Reshaping a minibinder against Universal stress protein

An arginine reaches out from a helix of the target, Universal stress protein, placing a positive charge beside an exposed strand and a leucine-rich loop. Our 63-residue minibinder is modelled against this site. All structures and changes in binding here are computed predictions rather than measurements.

Target sequence: MPYHHILVAVDLTEECDPVIHRARELSVSNSAKLSLVHIVEPMAMAFGGDVPMDLSQLQQQQFDQAKERLDRLITKYPELSKEYSHLTYGQPRQEIHHLAKEQECDLIVVGSHGRHGLALLLGSTANDVLHGAPCDVLAVHLVKR

Starting binder: SKRYKLKLIIIIDEDGKYVYDEDGNLLLILEKEFKDRPVNIYQDEDGNLDILIGKPGHDAELN

The two are predicted to dock like this:
């Protein structure tokens, strides 16, 4: 059964390009809409609620830098558009699930990196997204050479 | 915030090669709560994986 609307979640590093490429391929083969999201974690969440005083300016700078990176990424891939690209504050799992429900996405694509001894592990974001996901999830695990 | 336990583990050897059971299937460890979810694994020639995990009751397939 073909997918109709794919949501790809990215971390805006150079390692996200292969994940986006895979999501683009699926979008073409399924004739699906492609949406992109990046989640900026507020520093309060990163510190577990123990935030040093007066970090609001640093958080705004972090968000502005993420926006600049996202805008460059949209320019890089003609299939991406500002209308279907999202930048938000929050916990990745919660925001990705919310957006997927709101936009009626039927596939979430996430990148995954990790090893633990003799095992491939899903990354923490991919594992979090799987828990209670409103649709199918594709974890794209890239093996470094 | 709370961290979730890893729910799916694919076993590899020290050379990065997959390990298979007696029936020729990839050796996997799934947490009980995911055992009934469809999991399909696709591998490209570079060894990268696409791990498709369907929601309960959905026979998920790529292509």
């Amino acid at each position: 059964m073909p997918y109709h609307h794919i949501l790809v979640a990215v971390d805006l590093t150079e390692e996200c390009d292969p994940v986006i490429h895979r999501a683009r391929e699926l979008s073409v083969s399924n004739s699906a809409k492609l949406s992109l999201v990046h989640i900026v974690e507020p520093m309060a969440m990163a510190f577990g609620g123990d935030v040093p005083m007066d970090l609001s300016q640093l958080q705004q700078q972090q968000f502005d830098q993420a926006k600049e990176r996202l805008d460059r990424l949209i320019t890089k891939y003609p299939e991406l558009s500002k209308e279907y690209s999202h930048l938000t504050y929050g916990q990745p799992r919660q925001e990705i699930h919310h957006l997927a429900k709101e936009q009626e996405c039927d596939l979430i694509v996430v990148g995954s990196h990790g090893r633990h001894g003799l095992a491939l592990l899903l990354g923490s974001t991919a594992n979090d997204v799987l828990h209670g996901a409103p649709c199918d999830v594709l974890a794209v695990h890239l093996v470094k050479r | 915030s709370k961290r979730y336990k890893l729910k799916l583990i694919i076993i590899i050897d020290e050379d990065g090669k997959y390990v298979y059971d007696e029936d020729g299937n990839l050796l996997l460890i799934l947490e009980k709560e995911f055992k009934d979810r469809p999991v399909n694994i696709y591998q490209d020639e570079d060894g990268n994986l696409d791990i498709l995990i369907g929601k309960p009751g959905h026979d998920a397939e790529l292509n």

Initially, the binder's Leu49, Ile51 and Ile53 pair backbone to backbone with target His141, Ala139 and Val137; call their strand the pairing strand. Each mutant is made from the working design, the best so far, and compared with it. Residues belong to the binder unless marked as the target's.

Problem 1. True or false: L8E, G47I and L62W together strengthen predicted binding.

Solution. False; it gets much weaker. Loop residues Leu8 and Leu62 rest against target Leu122 and Leu26, while Gly47 grazes target Val143. The mutant cannot be placed reliably, so disruption of these nonpolar contacts is only an inference.

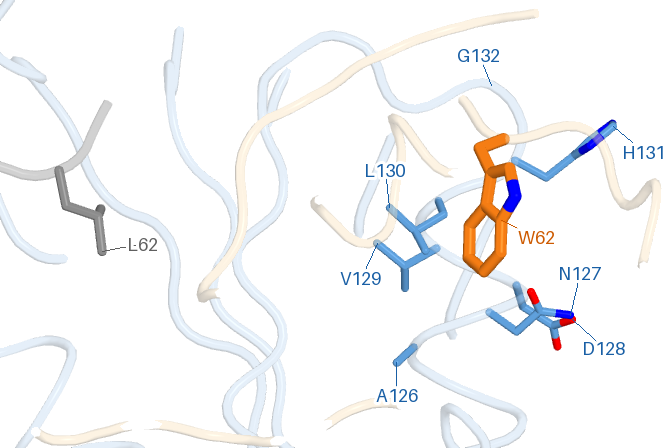
L62W near target Asn127, Leu130 and His131 when overlaid on the earlier pose, with the old side chain gray, the new orange and the target blue. In every panel, a dashed line is a polar contact in that particular model; the text follows the consensus of the predictions, so the two can differ.

Problem 2. Imagine the working design with I10V, E45Y and G47P. How would its predicted affinity compare?

Solution. It is lower. Ile10 shares a backbone hydrogen bond with target Leu120, and Glu45 has no lasting contact. No dependable pose emerges. Proline may distort the pairing strand, but its effect is not isolated.

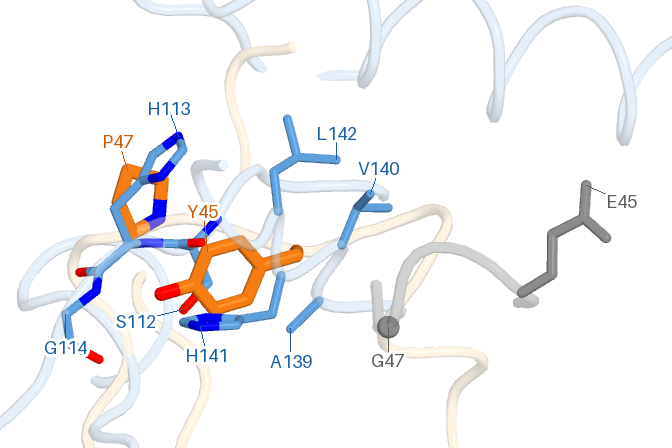
E45Y and G47P overlaid near target His113, His141 and Leu142.

Problem 3. Should K55H with E61I be considered a predicted gain of binding?

Solution. No, it is about neutral, and neither replacement is kept. In its loop, His55 preserves lysine's packing against target Cys135 and backbone hydrogen bond to target Asp136, and adds contact with target Pro134. Position 61 only brushes target Tyr3, before and after.

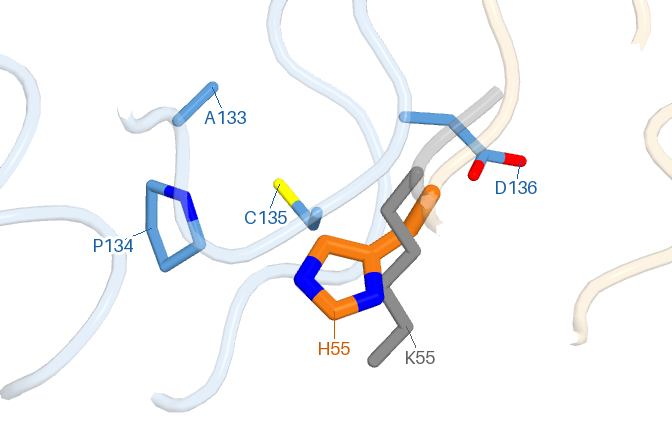
K55H beside target Pro134, Cys135 and Asp136.

Problem 4. Is the I11K, I53T mutant predicted to bind more tightly than the working design?

Solution. No, less tightly. Ile11 hardly reaches target Leu118, whereas Ile53 sits against target Leu130. Smaller, polar threonine may cover that leucine poorly, though the mutant's placement is uncertain.

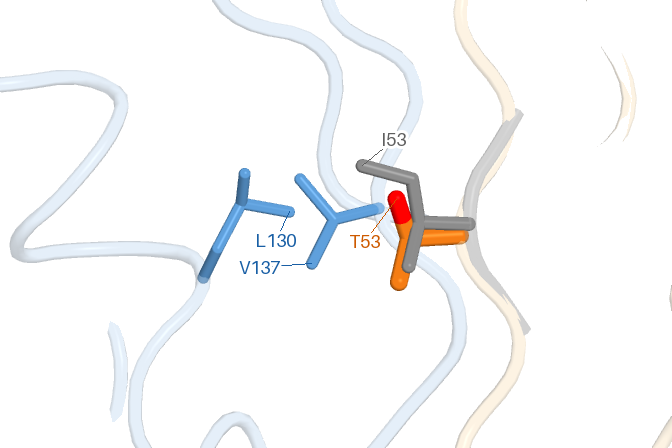
I53T with target Leu130 and Val137.

Problem 5. Should I11F, L49Q and I51M go forward into affinity maturation?

Solution. No; they are predicted to undermine binding. Leu49 and Ile51 belong to the pairing strand. Glutamine and methionine could make the same backbone bonds but may support that strand less well; there is no trustworthy pose to check.

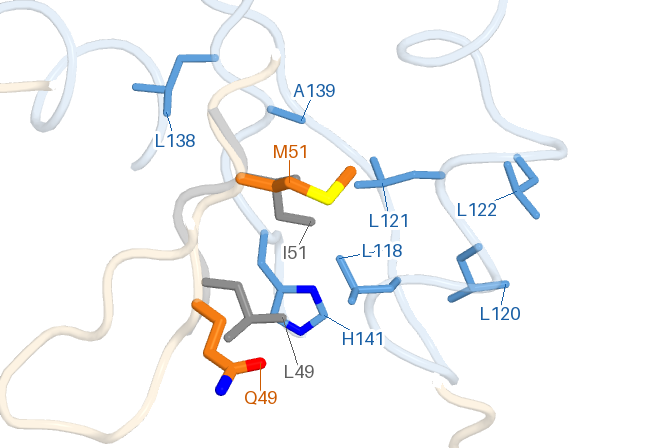
I51M and L49Q with target Leu122, Ala139 and His141.

Problem 6. True or false: G47L with I51V strengthens predicted binding.

Solution. False; it gets weaker. Valine trims the side chain opposite target Ala139, while leucine adds bulk near target Val143. The new contacts are unresolved, and either change could be responsible.

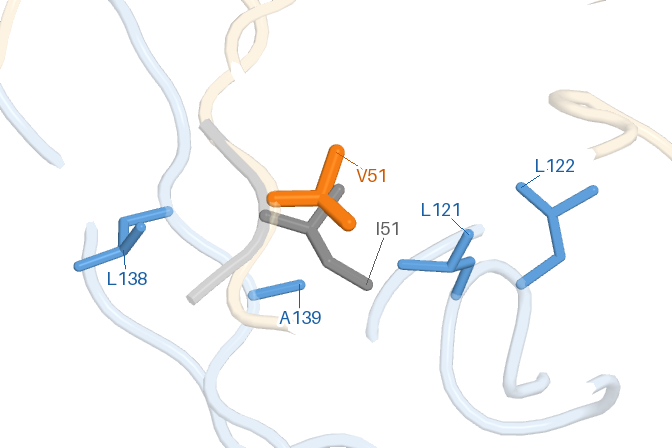
I51V with target Leu122 and Ala139.

Problem 7. Imagine changing only D50Y and L52D. How would the computed affinity compare?

Solution. It is far lower. Asp50 forms a salt bridge with target Arg22, the helix arginine, and both Asp50 and Leu52 lie against target Leu138. No reliable pose results, plausibly because tyrosine cannot supply the charge and aspartate suits a nonpolar surface poorly.

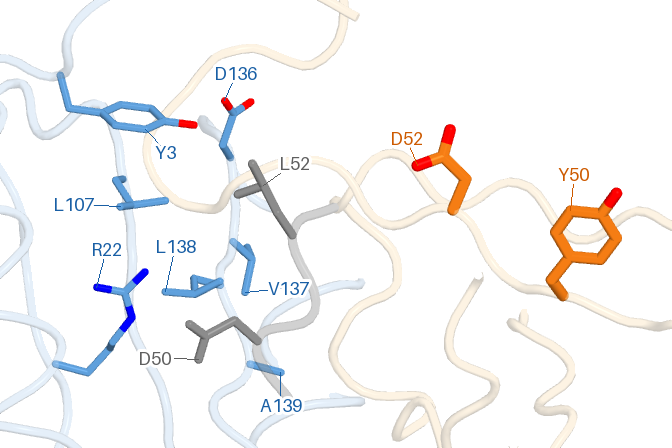
D50Y and L52D overlaid near target Arg22 and Leu138.

Problem 8. Does K7N with I51S count as a gain-of-binding mutant?

Solution. No, it is predicted to lose binding. Loop residue Lys7 leans on target Asn127 and hydrogen-bonds to it through the backbone. Serine favors strands less than isoleucine and may loosen the pairing at target Ala139, but the new arrangement is unclear.

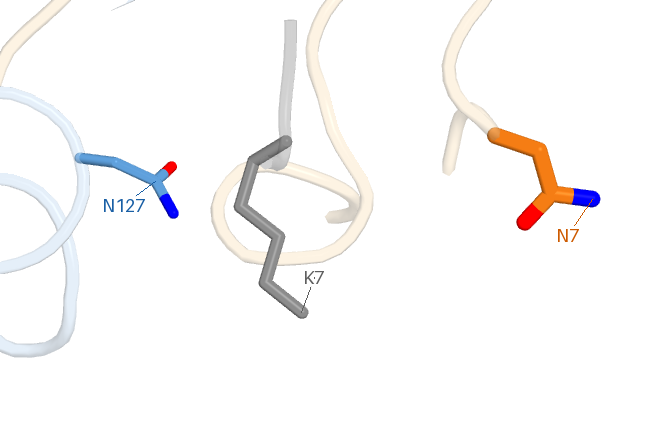
K7N overlaid beside target Asn127.

Problem 9. Is the R37H, L52F mutant expected to bind more tightly?

Solution. No, less tightly. Arg37 reaches from a loop to hydrogen-bond with the backbone of target Leu130. Histidine may fall short, or phenylalanine may fit target Leu138 worse than leucine does. The model settles on no clear pose.

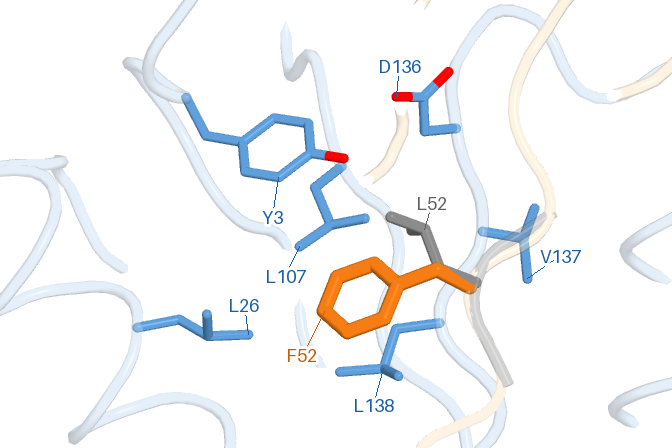
L52F with target Leu26, Leu107 and Leu138.

Problem 10. Should I51L, G54N and H58K be carried forward?

Solution. No; predicted binding suffers. His58 touches and hydrogen-bonds to target Asp136, which Gly54 skims. Lysine might seem a good partner for that acid, but with the pairing strand also altered and no secure pose, it cannot be judged separately.

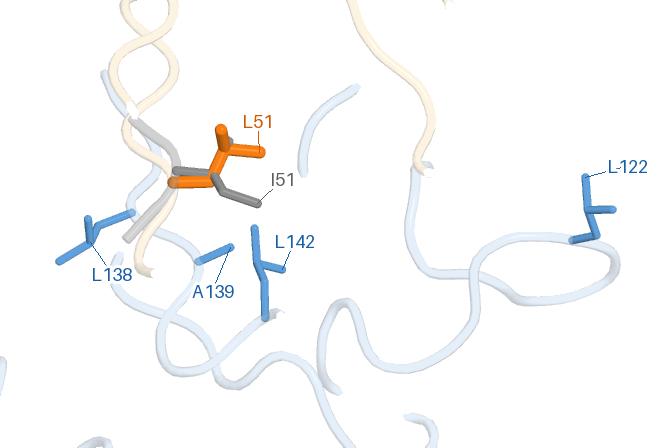
I51L with target Leu122, Leu138 and Ala139.

Problem 11. True or false: I10V, I51R and K55F improve modelled binding.

Solution. False; it weakens. The original residues make backbone hydrogen bonds to target Leu120, Ala139 and Asp136, respectively. Arginine's charge may be unwelcome among the nearby target leucines, although the mutant's contacts cannot be assigned.

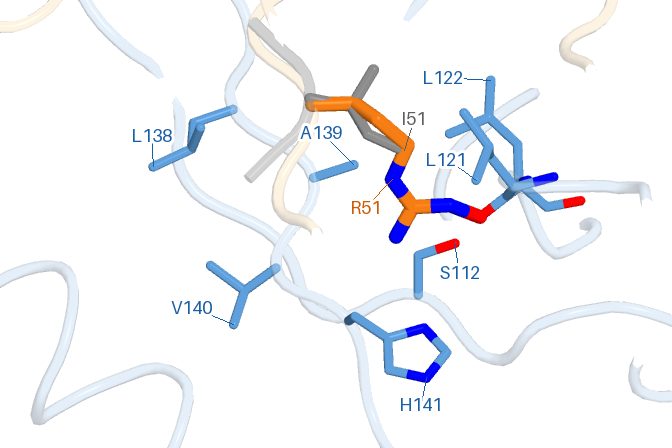
I51R with target Leu121, Leu122 and Ala139.

Problem 12. Picture a binder differing only by Y4W and L52N. How would its predicted affinity compare?

Solution. It is much lower. Loop residue Tyr4 has no consistent partner, so suspicion falls on putting another polar residue where Leu52 meets target Leu138. Without a credible pose, this remains an inference.

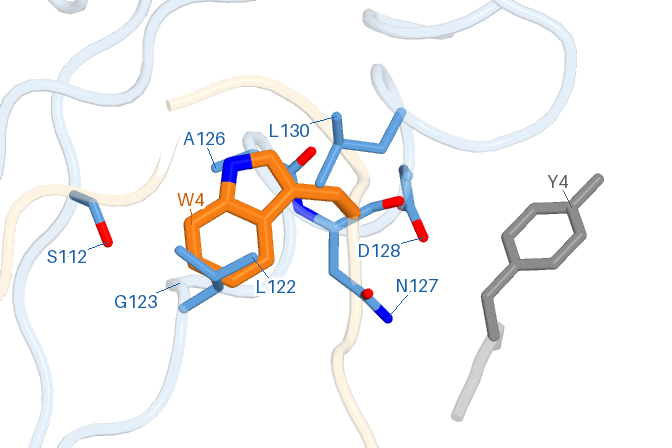
Y4W overlaid near target Leu122, Asn127 and Asp128.

Problem 13. Should K5H with L62W be considered a gain of binding?

Solution. No, the prediction is a loss. Lys5 bonds through its backbone to target Asn127, and Leu62 meets target Leu26 on the helix. Tryptophan may be too bulky there, but neither mutant containing Trp62 isolates it or docks convincingly.

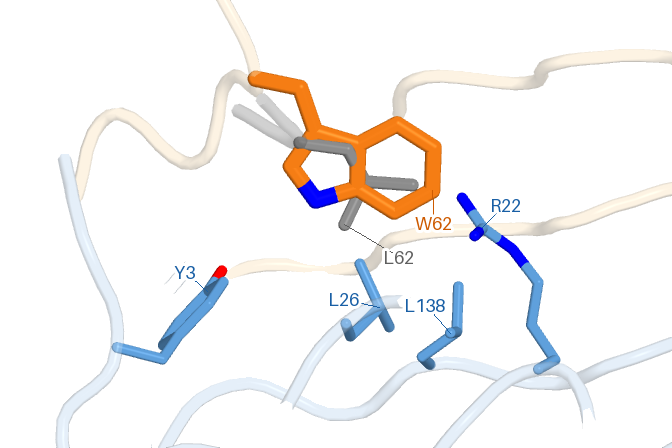
L62W with target Tyr3, Arg22 and Leu26.

Problem 14. Is the R3Y, K7E, I29V mutant predicted to bind more tightly?

Solution. Yes, more tightly, and it becomes the working design. Where Arg3 has no stable contact, Tyr3 lies against target Pro92 and Asp128. Glu7 keeps the backbone bond to target Asn127 and gains a salt bridge to target Arg115, which lysine cannot make. Strand position 29 stays out of contact.

The pose also shifts. Ile10 meets target His141 but loses its backbone bond to target Leu120, while Lys5 and Leu6 release target Asn127 and Leu121. The new loop contacts plausibly help, but no single replacement can take the credit.

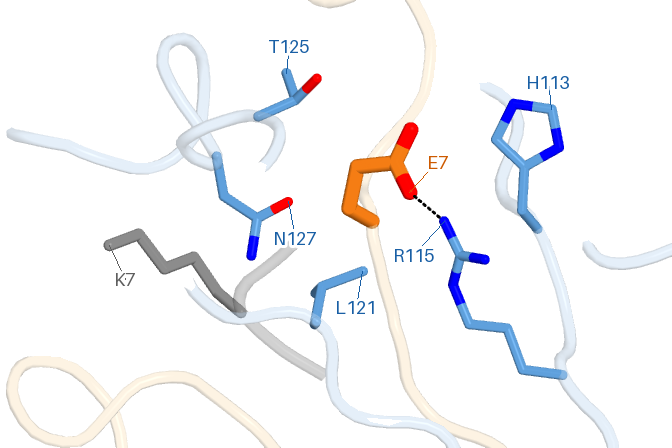
K7E with target Arg115 and Asn127, the old binder overlaid on the new pose.

Problem 15. Should I11E and K17L go into affinity maturation?

Solution. Yes; they greatly boost predicted binding, and both join the working design. Ile11 grazes target Gly117 beforehand, yet neither Glu11 nor Leu17, both on strands, holds a steady target contact. As the pose shifts, Tyr3 settles on target Arg22 and Leu28 on target Leu122, while Ile10 leaves target His141 and Leu62 leaves target Leu26. Contacts at the replaced positions do not explain the gain.

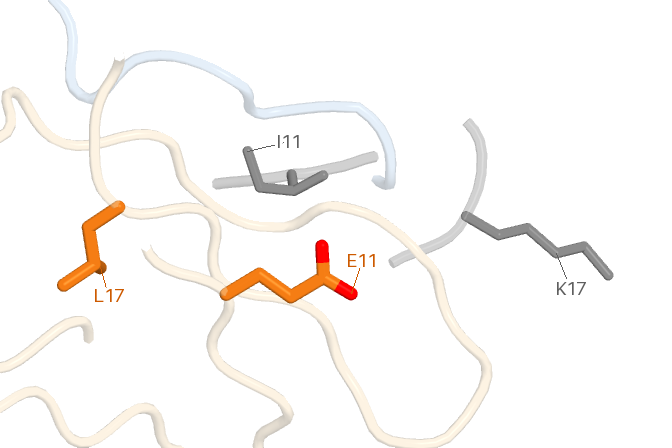
I11E and K17L, with no target residue close enough to draw.

Problem 16. True or false: L28D, F34T and R37W strengthen predicted binding.

Solution. False; it becomes far weaker. Strand residue Leu28 covers target Leu122, loop residue Phe34 covers target Leu130 and His131, and Arg37 now only skims target Leu130. Lost hydrophobic packing is a likely cause, though no firm pose confirms it.

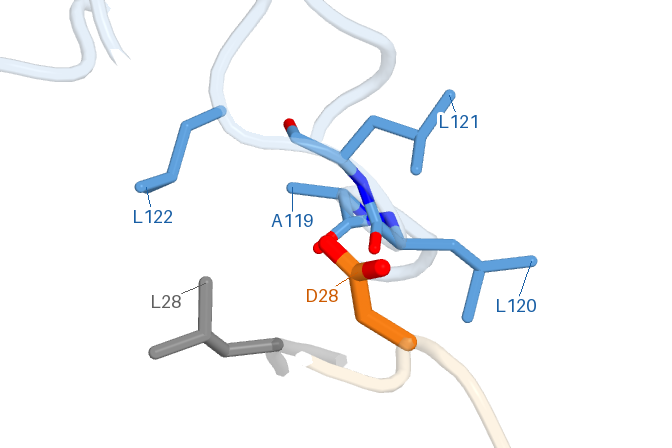
L28D overlaid near target Leu120, Leu121 and Leu122.

Problem 17. Imagine the working design with L28H and E33Q. How would its modelled affinity compare?

Solution. It is far lower. His28 meets target Leu118 and Leu121 instead of Leu122. Gln33 hydrogen-bonds to target Asn127 and His131, where Glu33 makes only glancing contact with the histidine.

Along the pairing strand, Asn48 and Asp50 gain contacts around target Val140 and His141, but Asn48 loses target Leu142 and Val143, and Leu49 loses its backbone bond to target His141. The new bonds apparently fail to repay these losses.

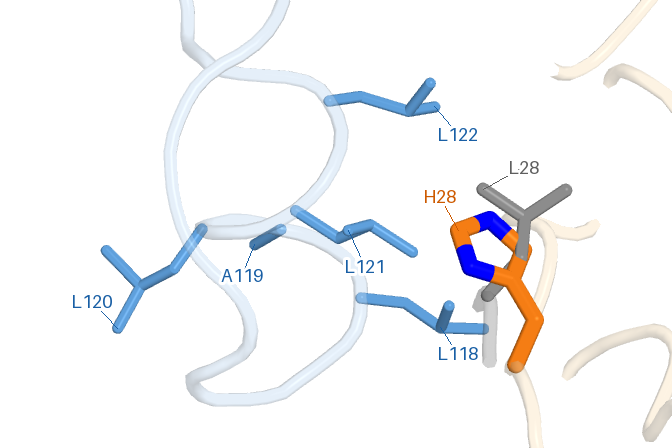
L28H with target Leu118, Leu121 and Leu122.

Problem 18. Do R37V, G47W and E61F make a gain-of-binding mutant?

Solution. No, predicted binding falls sharply. The original residues scarcely touch target Leu130, Val143 and Tyr3, and the mutant has no well-defined pose, so contacts explain little. Every mutant replacing Gly47 fares worse, hinting that its small size or flexibility matters.

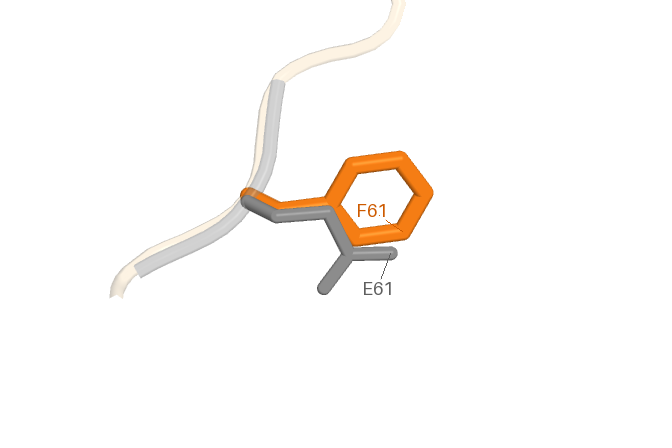
E61F, with no target residue close enough to draw.

Problem 19. Is the L27W, I51W mutant predicted to bind more tightly?

Solution. No, far less tightly. Strand position 27 remains at the fringe of the target's leucine-rich loop. Trp51 keeps isoleucine's contact with target Leu122 and backbone bond to target Ala139, and now also presses on that alanine. Leu62 gains target Leu26 and Leu138, but Asn48 loses target Leu142 and Val143, and Leu49 stops packing against target His141. The added bulk may pry that end of the pairing strand away.

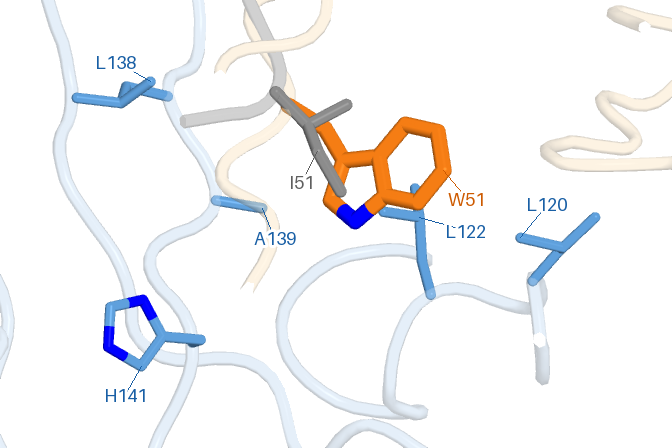
I51W with target Leu122, Ala139 and His141.

The best design overall is mutant 15, carrying R3Y, K7E, I11E, K17L and I29V. It is predicted to bind far better than the start, with a confidently modelled interface.

Final binder: SKYYKLELIIEIDEDGLYVYDEDGNLLLVLEKEFKDRPVNIYQDEDGNLDILIGKPGHDAELN

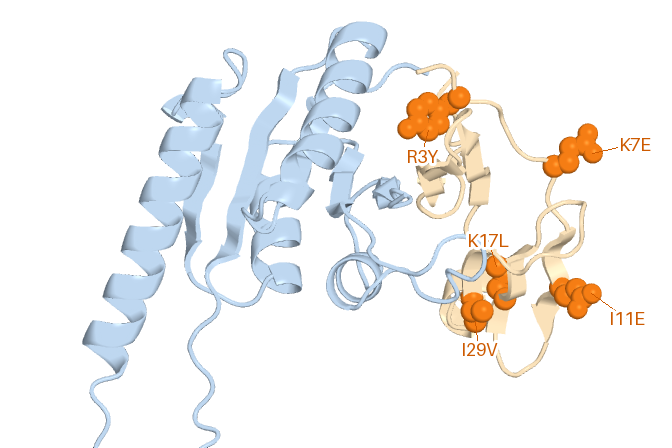
The final complex, with the target pale blue, the binder pale orange and side chains that differ from the start as orange spheres.

The predictions favor a binder whose strand, from Asn48 to Ile53, runs along target Val137 to Val143. They favor moderately sized aliphatic side chains there: Leu49 on target His141, Ile51 on target Leu122, Leu52 on target Leu138 and Ile53 on target Leu130. Target Arg22 takes an acid, Asp50, and an aromatic ring, Tyr3. Around this core, hydrophobic Leu26, Leu28 and Phe34 cover target Leu120, Leu122 and Leu130. Glu31 hydrogen-bonds to target His131, and His58 and the Lys55 backbone to target Asp136.

The predictions disfavor mutants that put polar residues at positions 28, 52 or 53, or that replace Gly47 or Ile51, although each such change is tested only alongside others. They favor leaving the pairing strand intact and varying the binder's first half, where even replacements without target contacts can accompany a better predicted fit.